# Nanobody edits against a thiamine phosphate synthase/TenI domain protein

The target was a bacterial thiamine phosphate synthase/TenI domain-containing protein, possibly just one domain of it. The site consisted mostly of loops, including a proline-rich stretch, with a few strand and helix residues.

Target sequence: MARCYSVFVPNRHPPLPQIWLITDARNDTALERSLARLPRGSGLIYRHYHLPPVERRARFDELARIARRFGHSAILSGTTRQARAWNADGAYGAAEKLAPGPATWRLVTVHSLRELARAHRARADAVMLSPVFPTRSHPGGATLGPLRFHLLAARSAVPVIALGGMTRHRARHLPTQNWAAIQAFAS

Starting nanobody (VHH): EVQLVESGGGLVQPGGSLRLSCAASGFTFEDYFMSWVRQAPGKGLEWIGRIRYGGSADYNPSLKSLVTISRDNSKNTLYLQMNSLRAEDTATYYCATHSFLLNGLEGQNYWGQGTTVTVSS

Structure prediction before any mutation:
């Protein structure tokens, strides 16, 4: 990236947080406590779609400040323009949402091989593969399961984060170091 | 073509202050997070802090009260202000690009050659 052509750059995938806390209305009252309990250098993915725009910005500012005190990254679910304007560390969303706009770290949501290809075209820095396991949010919905997750992850040109029904126990049984959850950190 | 060149090092008395600069070229400076790292003689690398493209910074907690990182994107320049210097601050100081995420000694991709600061009475 920031190297001359005479200097070897061994990979474009710097290390990233292993554990990611995703927000919404269900976990909002526990977020500060969860951020304090996470291992240092974890990640926050702020969604909070339930809030009106002014309140959504104010809550992001508050949680990002707290997250950073504990060494966490703060990623905004929004466009890369919003992420830069809100002083986030990156943007999270679908490939179409993240492909345009100014430079930032791009975490692209992926549910299939087709979407993985779109994520690469959008220059994703990492992908979030979901849903791996059944979730309360989408009971009875189709899931990847460990096998399909592995096959998709093997095709990814960038680091992979597992989402959907994730717990600390399930994460140990997947061939990935990186996982995300909404509810697993509330208990 | 990509260059990071530190300057401003030298001899300074204990209790003094010093401002280091890092001139960047060959890339779009404003799009990168940047960091400072130092290495005292005979010691390992020590991460000082990093600064986001918008100017907010995170610091090594043990150094937070002693240093301030700033940047001027219009001049492609990164700065390190150090105050109340002591002998243990004697080191070579490096600027580096930093990944968007993790703090600490991980994620540096490109490094400058360093500038030496000696704190001695």
């Amino acid at each position: 990236m920031a190297r001359c052509y005479s200097v070897f750059v061994p990979n474009r995938h710097p290390p990233l947080p292993q554990i990611w806390l995703i927000t919404d209305a269900r976990n909002d009252t526990a977020l500060e406590r969860s951020l304090a309990r996470l291992p240092r250098g974890s990640g926050l993915i702020y969604r909070h779609y339930h809030l009106p725009p002014v309140e959504r910005r104010a809550r992001f500012d508050e949680l990002a400040r707290i997250a950073r005190r504990f060494g966490h990254s703060a990623i905004l679910s929004g466009t890369t323009r919003q992420a830069r304007a809100w002083n986030a560390d990156g943007a999270y969303g679908a490939a179409e949402k993240l492909a345009p706009g100014p430079a930032t770290w791009r975490l692209v949501t992926v549910h299939s091989l087709r979407e993985l290809a779109r994520a690469h075209r959008a220059r994703a820095d990492a992908v979030m593969l979901s849903p791996v396991f059944p979730t309360r949010s989408h009971p009875g919905g189709a899931t990847l399961g460990p096998l399909r997750f592995h096959l998709l992850a093997a095709r990814s040109a960038v680091p992979v984060i597992a989402l959907g029904g994730m717990t600390r126990h399930r994460a140990r049984h997947l061939p990935t170091q990186n996982w995300a959850a909404i509810q697993a950190f509330a208990s | 073509e990509v260059q990071l060149v530190e300057s401003g090092g030298g001899l300074v008395q204990p209790g003094g202050s010093l401002r280091l600069s890092c001139a960047a070229s060959g890339f779009t400076f404003e799009d990168y997070f940047m960091s400072w790292v130092r290495q005292a003689p005979g010691k390992g690398l020590e991460w000082i802090g990093r600064i986001r493209y918008g100017g907010s910074a995170d610091y090594n907690p043990s150094l937070k009260s002693l240093v301030t990182i700033s940047r001027d994107n219009s001049k492609n320049t990164l700065y390190l202000q150090m105050n109340s210097l002591r002998a243990e601050d004697t080191a070579t100081y490096y600027c580096a690009t930093h990944s968007f995420l993790l703090n600490g000694l991980e994620g540096q991709n490109y490094w400058g050659q360093g500038t030496t600061v000696t704190v001695s009475s």

All structures and binding effects were computed by a model that scored the interface, not measured. Numbering is sequential along each chain and follows no antibody scheme. Each mutant was made from and compared with the best design so far, called the parent.

## R to G at position 52

Changing R to G at position 52, in CDR2, sharply decreased predicted affinity. The arginine had formed a salt bridge with target D89 and rested against target R68 despite their like charges. With glycine, the binder could not be placed reliably, suggesting that the bridge and packing outweighed any repulsion. The starting design remained the parent.

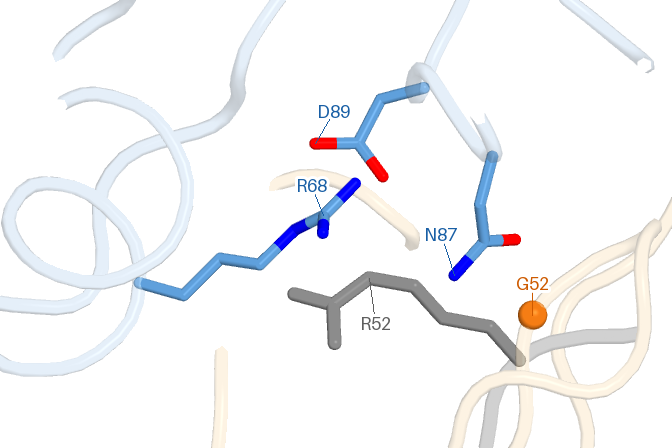
R to G at position 52, with the old side chain in gray, the new residue in orange and target R68, N87 and D89 in blue. Here and below, any dashes link polar atoms that lie close in one sampled model; only those that persist from model to model count as bonds in the text.

## F to G at position 100, N to A at position 109

This CDR3 pair ranked better and became the parent. Binder F100 had lain against target T104 and W105, whereas glycine only grazed target P14. Position 109, previously without a steady contact, gained a backbone-to-backbone hydrogen bond with target V9.

The pose shifted, and binder L101 gained packing against target S73, I75 and D89. Binder Y53 lost its hydrogen bonds to target T104 and the A88 backbone, and binder S99 stopped packing against target P14. Removing the ring may have let L101 settle deeper, but neither edit was isolated.

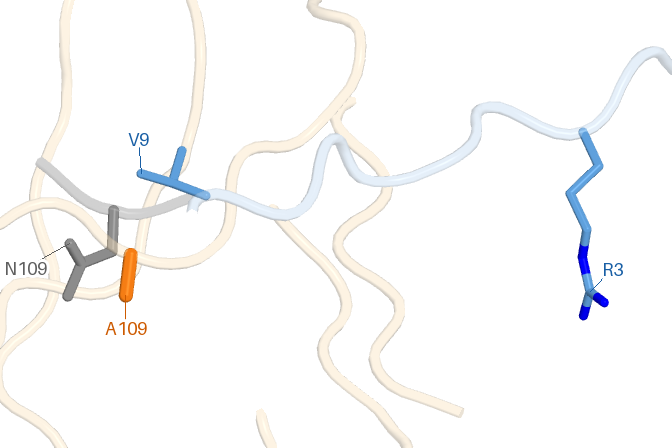
N to A at position 109, with target R3 and V9.

## L to W at position 102, E to I at position 106

Predicted affinity was far lower with these CDR3 edits, and no dependable pose emerged. Binder L102 had nestled against target P15, L16, P17 and G41, while binder E106 leaned on target P15. Tryptophan may have been too bulky for that loop surface, though isoleucine could have contributed.

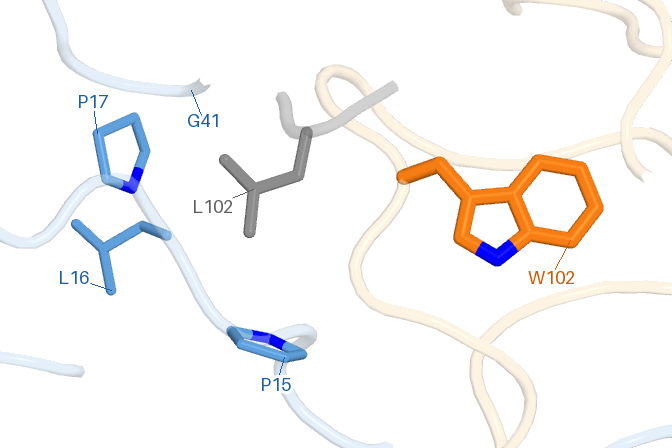
L to W at position 102, overlaid on the parent's pose, with target P15, L16, P17 and G41.

## Q to L at position 108

Leucine here gave a predicted gain and was carried forward. Neither residue at this CDR3 position touched the target steadily. Elsewhere, binder R52 gained packing against target D89, and binder Y53 against target T104. The effect may have been indirect, perhaps through the shape of the loop.

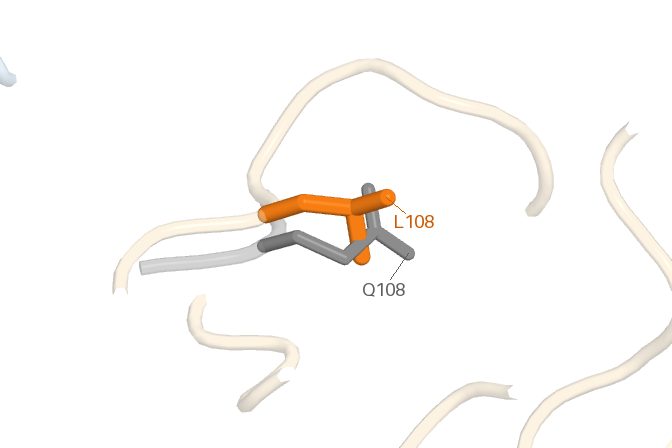
Q to L at position 108, with no target residue near enough to draw.

## Y to F at position 53

This CDR2 edit left predicted affinity essentially unchanged, so the parent was kept. Both rings sat against target R84 and T104, suggesting that the hydroxyl was dispensable in this pose. Binder F33 lost its packing against target D89, and binder S56 its hydrogen bond to target N87, without evident net cost.

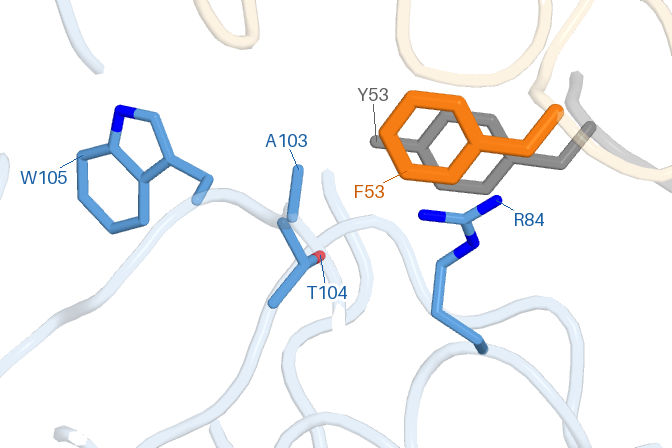
Y to F at position 53, with target R84, A103, T104 and W105.

## R to K at position 50, Y to F at position 53

Together, these CDR2 edits were superior by the score, and the mutant became the parent. Position 53 still met target R84 and T104, while neither residue at position 50 made a lasting target contact. Since phenylalanine alone had been neutral, the gain probably came from lysine or the combination. The contacts did not explain it.

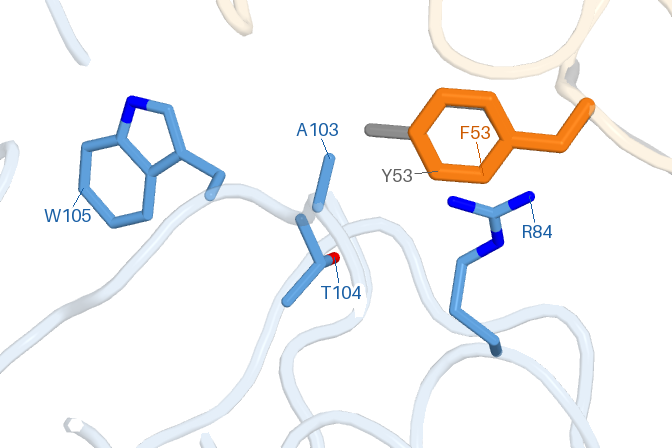
Y to F at position 53 in the double mutant, with target R84, A103, T104 and W105.

## S to D at position 99

The aspartate mutant ranked worse. In CDR3, serine had brushed target P14 and W105, and aspartate made similarly faint contact with target N11 and P14. A charge near this largely nonpolar patch may have cost hydration without earning a salt bridge.

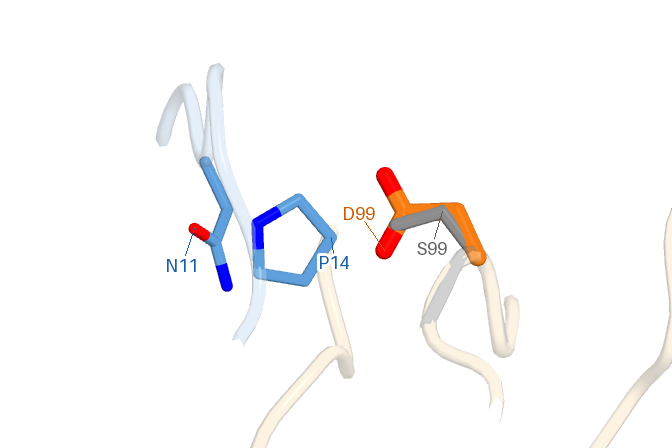
S to D at position 99, with target N11 and P14.

## G to I at position 100, G to R at position 107

Replacing both CDR3 glycines brought a large predicted loss. Each had only skimmed target P14, and the mutant had no trustworthy placement. Glycine takes little room and permits unusual backbone angles, so larger residues may have crowded the interface or distorted the loop.

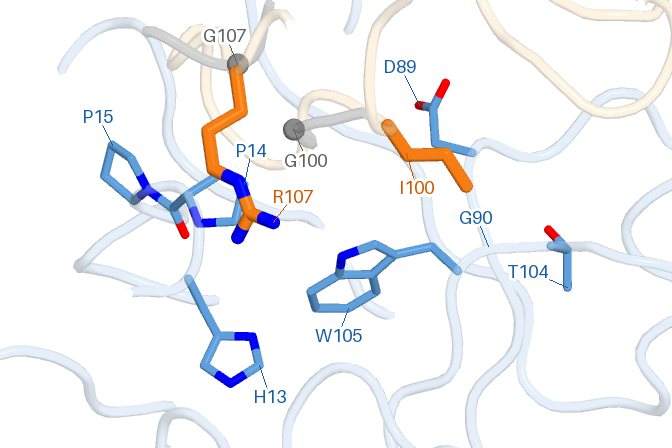
G to I at position 100 and G to R at position 107, overlaid on the parent's pose, with target P14, P15, D89 and W105.

## R to S at position 52, L to H at position 101

This mutant was far inferior by the score, and its pose was uncertain. Binder L101 had packed among target P17, W20, S73, I75 and W105, with a backbone hydrogen bond to S73. Polar histidine probably suited that mostly hydrophobic pocket poorly, and serine could not reproduce the salt bridge to target D89. Either change might have been enough.

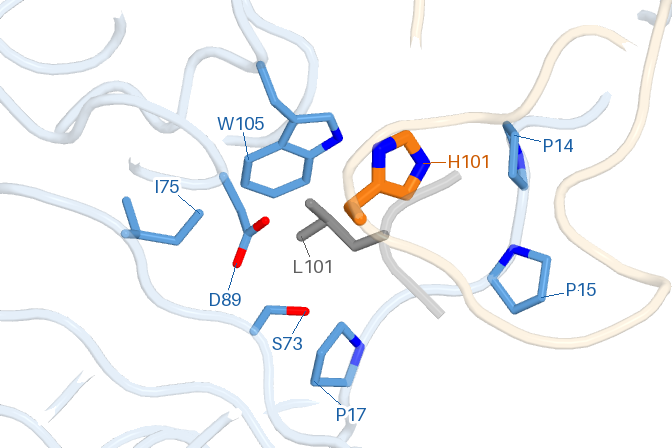
L to H at position 101, overlaid on the parent's pose, with target P17, S73, I75 and W105.

## L to F at position 101, N to G at position 103

Predicted affinity decreased steeply, and the model found no convincing pose. Phenylalanine kept position 101 hydrophobic, but its rigid ring may not have fitted between target W20, I75 and W105. Binder N103 had scarcely reached target G71, though replacing it could have loosened CDR3.

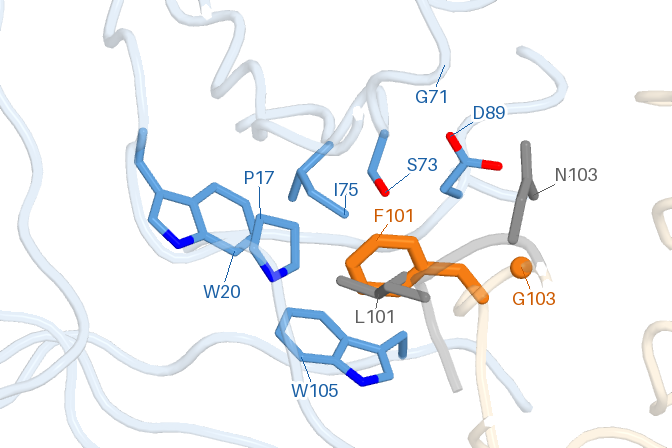
L to F at position 101 and N to G at position 103, overlaid on the parent's pose, with target W20, G71, I75 and W105.

## L to G at position 102, N to G at position 103

The double glycine mutant ranked far worse. Packing from binder position 102 against target P15, L16, P17 and G41 dwindled to a light touch on P15, and position 103 lost its faint contact with target G71. Lost hydrophobic contact was a likely cause, perhaps compounded by a floppier loop.

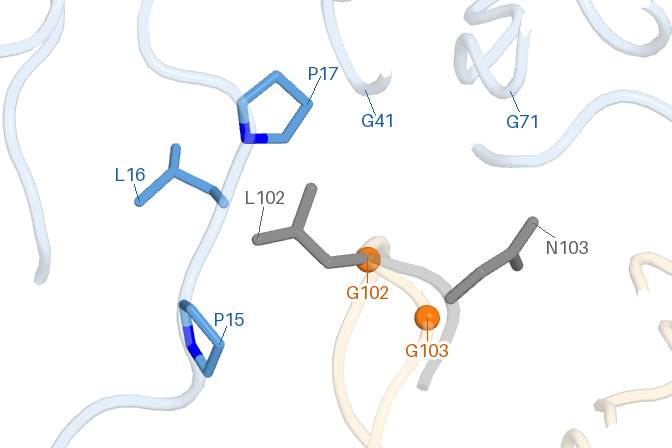
L to G at position 102 and N to G at position 103, with target P15, L16, P17, G41 and G71.

## F to Y at position 33, G to V at position 107

A large predicted loss followed these edits, leaving the binding mode unresolved. Binder F33, in CDR1, had just reached target D89, and binder G107 had grazed target P14. Such weak contacts explained little, although the added hydroxyl or branched valine may have lacked room.

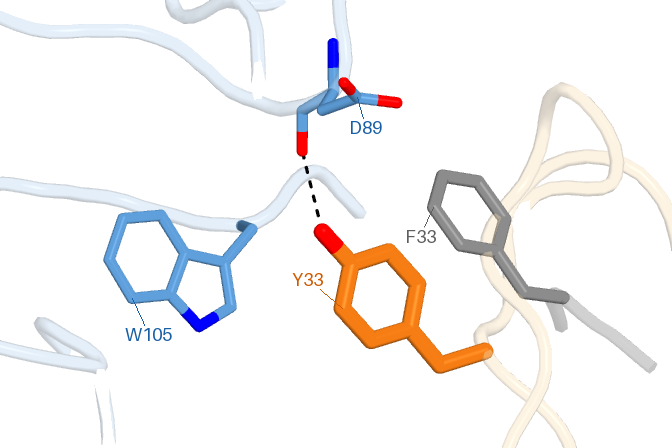
F to Y at position 33, with target D89 and W105.

## R to D at position 52, S to Q at position 56

This CDR2 pair had much lower predicted affinity and no reliable pose. Aspartate put a negative charge where arginine had paired with target D89, and any attraction to target R68 apparently failed to compensate. Binder S56 had only brushed target R68, so glutamine's part was unclear.

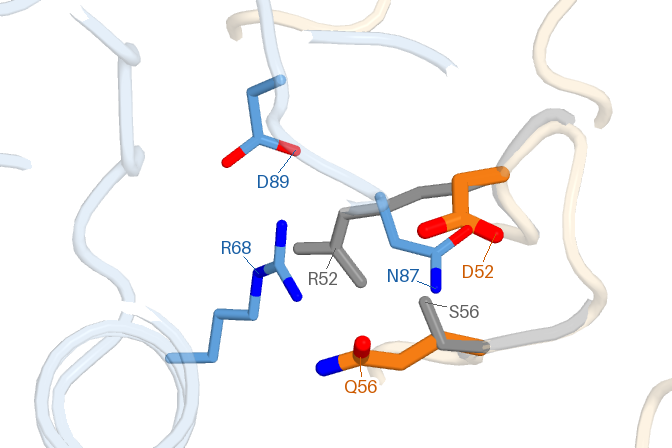
R to D at position 52 and S to Q at position 56, overlaid on the parent's pose, with target R68, N87 and D89.

## G to F at position 100, L to G at position 102

The mutant was inferior to the parent by the score. Binder F100 regained its packing against target T104 and W105, but G102 gave up the proline-rich stretch and merely grazed target S73. The pose shifted, and binder L101 lost its packing against target P17 and S73, along with the hydrogen bond to S73. The restored ring apparently could not make up for those contacts.

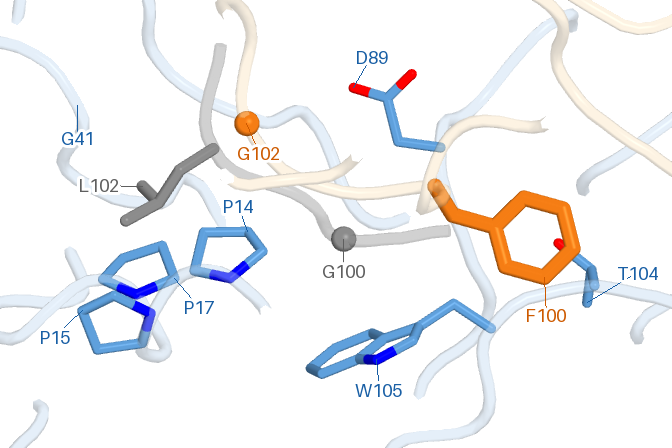
G to F at position 100 and L to G at position 102, with target P15, P17, T104 and W105.

## R to K at position 52, Y to W at position 110

These two conservative edits ranked far worse, with no credible placement. Binder R52 had bridged to target D89, and Y110, in CDR3, had rested on target S6. Lysine kept the charge but may have lacked arginine's reach and hydrogen-bonding geometry. The larger tryptophan could also have been responsible.

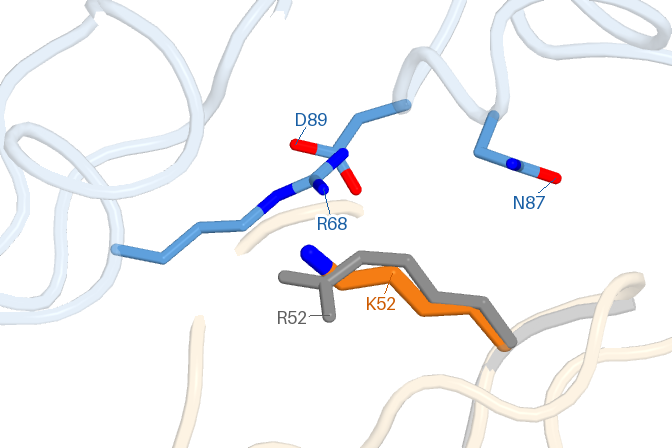
R to K at position 52, overlaid on the parent's pose, with target R68, N87 and D89.

## F to I at position 33, E to L at position 106

Predicted affinity decreased with this pair. Binder position 33 lost its marginal contact with target D89, while leucine at 106 lay against target P15 just as glutamate had. Extra hydrophobicity brought no new partner, and these small contact changes did not clearly explain the loss.

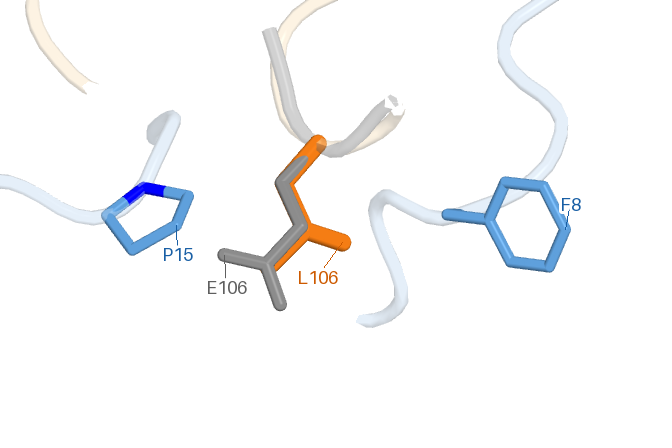
E to L at position 106, with target F8 and P15.

## F to I at position 33, R to G at position 52

This combination produced a large predicted loss and could not be docked with confidence. It removed the binder's salt bridge to target D89 and the ring that had skimmed the same residue. Glycine at 52 had done similar harm alone in the starting design, making it the likelier cause.

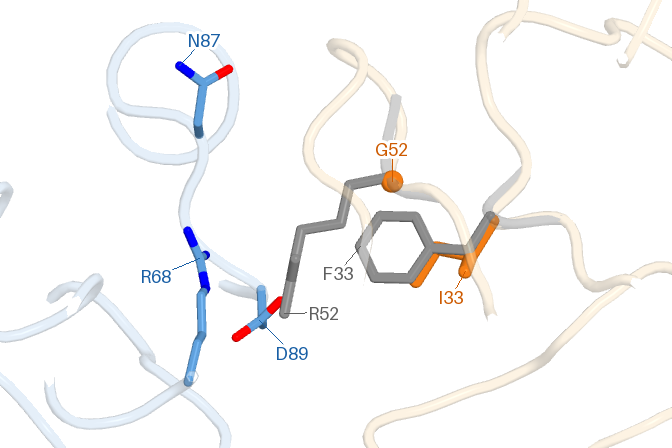
F to I at position 33 and R to G at position 52, overlaid on the parent's pose, with target R68, N87 and D89.

## F to L at position 33, L to D at position 102

Predicted affinity was far lower than the parent's, and the pose was undetermined. Aspartate introduced a charge where leucine had covered target P15, L16, P17 and G41, probably a poor match for that nonpolar surface. Binder F33 had hardly touched the target, but its edit was not tested separately.

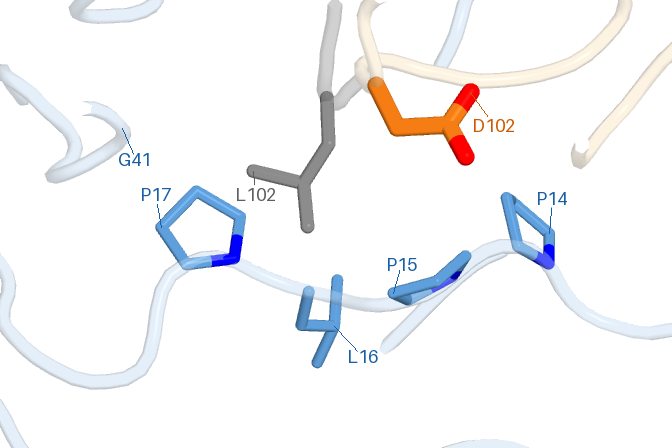
L to D at position 102, with target P14, P15, L16, P17 and G41.

## The resulting design and what the target wants

The best design carried R to K at position 50, Y to F at position 53, F to G at position 100, Q to L at position 108 and N to A at position 109. It ranked far better than the start, and its interface was predicted with confidence.

Final sequence: EVQLVESGGGLVQPGGSLRLSCAASGFTFEDYFMSWVRQAPGKGLEWIGKIRFGGSADYNPSLKSLVTISRDNSKNTLYLQMNSLRAEDTATYYCATHSGLLNGLEGLAYWGQGTTVTVSS

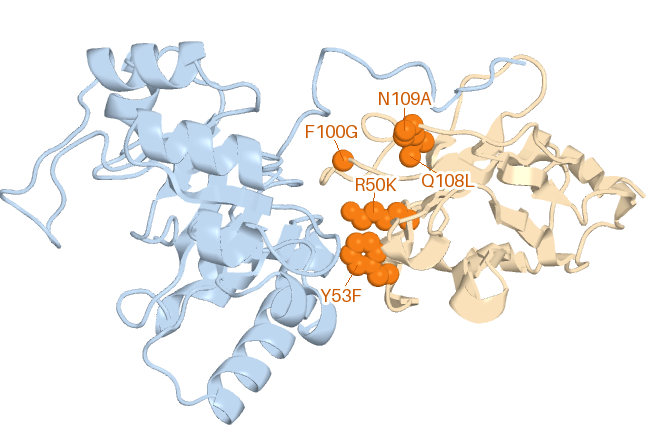
The final complex, with the target in pale blue, the binder in pale orange and side chains that differ from the start as orange spheres.

The predictions favored two leucines in CDR3: L101 in the pocket formed by target P17, W20, S73, I75 and W105, and L102 against the target's proline-rich stretch. They also favored arginine at binder position 52, paired with target D89. Every mutant that replaced one of these three ranked worse, although most carried a second edit.

Around that core, an aromatic ring at binder position 53 met target R84 and T104. Target R84 also formed a salt bridge with binder D31 and a backbone hydrogen bond with binder E30, neither of which was varied. Binder E106 and Y110 rested on target P15 and S6 respectively, and framework T92 and Y94 on target M1.

The predictions favored keeping glycine at binder positions 100 and 107, along with K50, L108 and A109, whose roles were less clear. They argued against negative charge at binder positions 52, 99 and 102, and against trading either central leucine for an aromatic or polar residue, or L102 for glycine.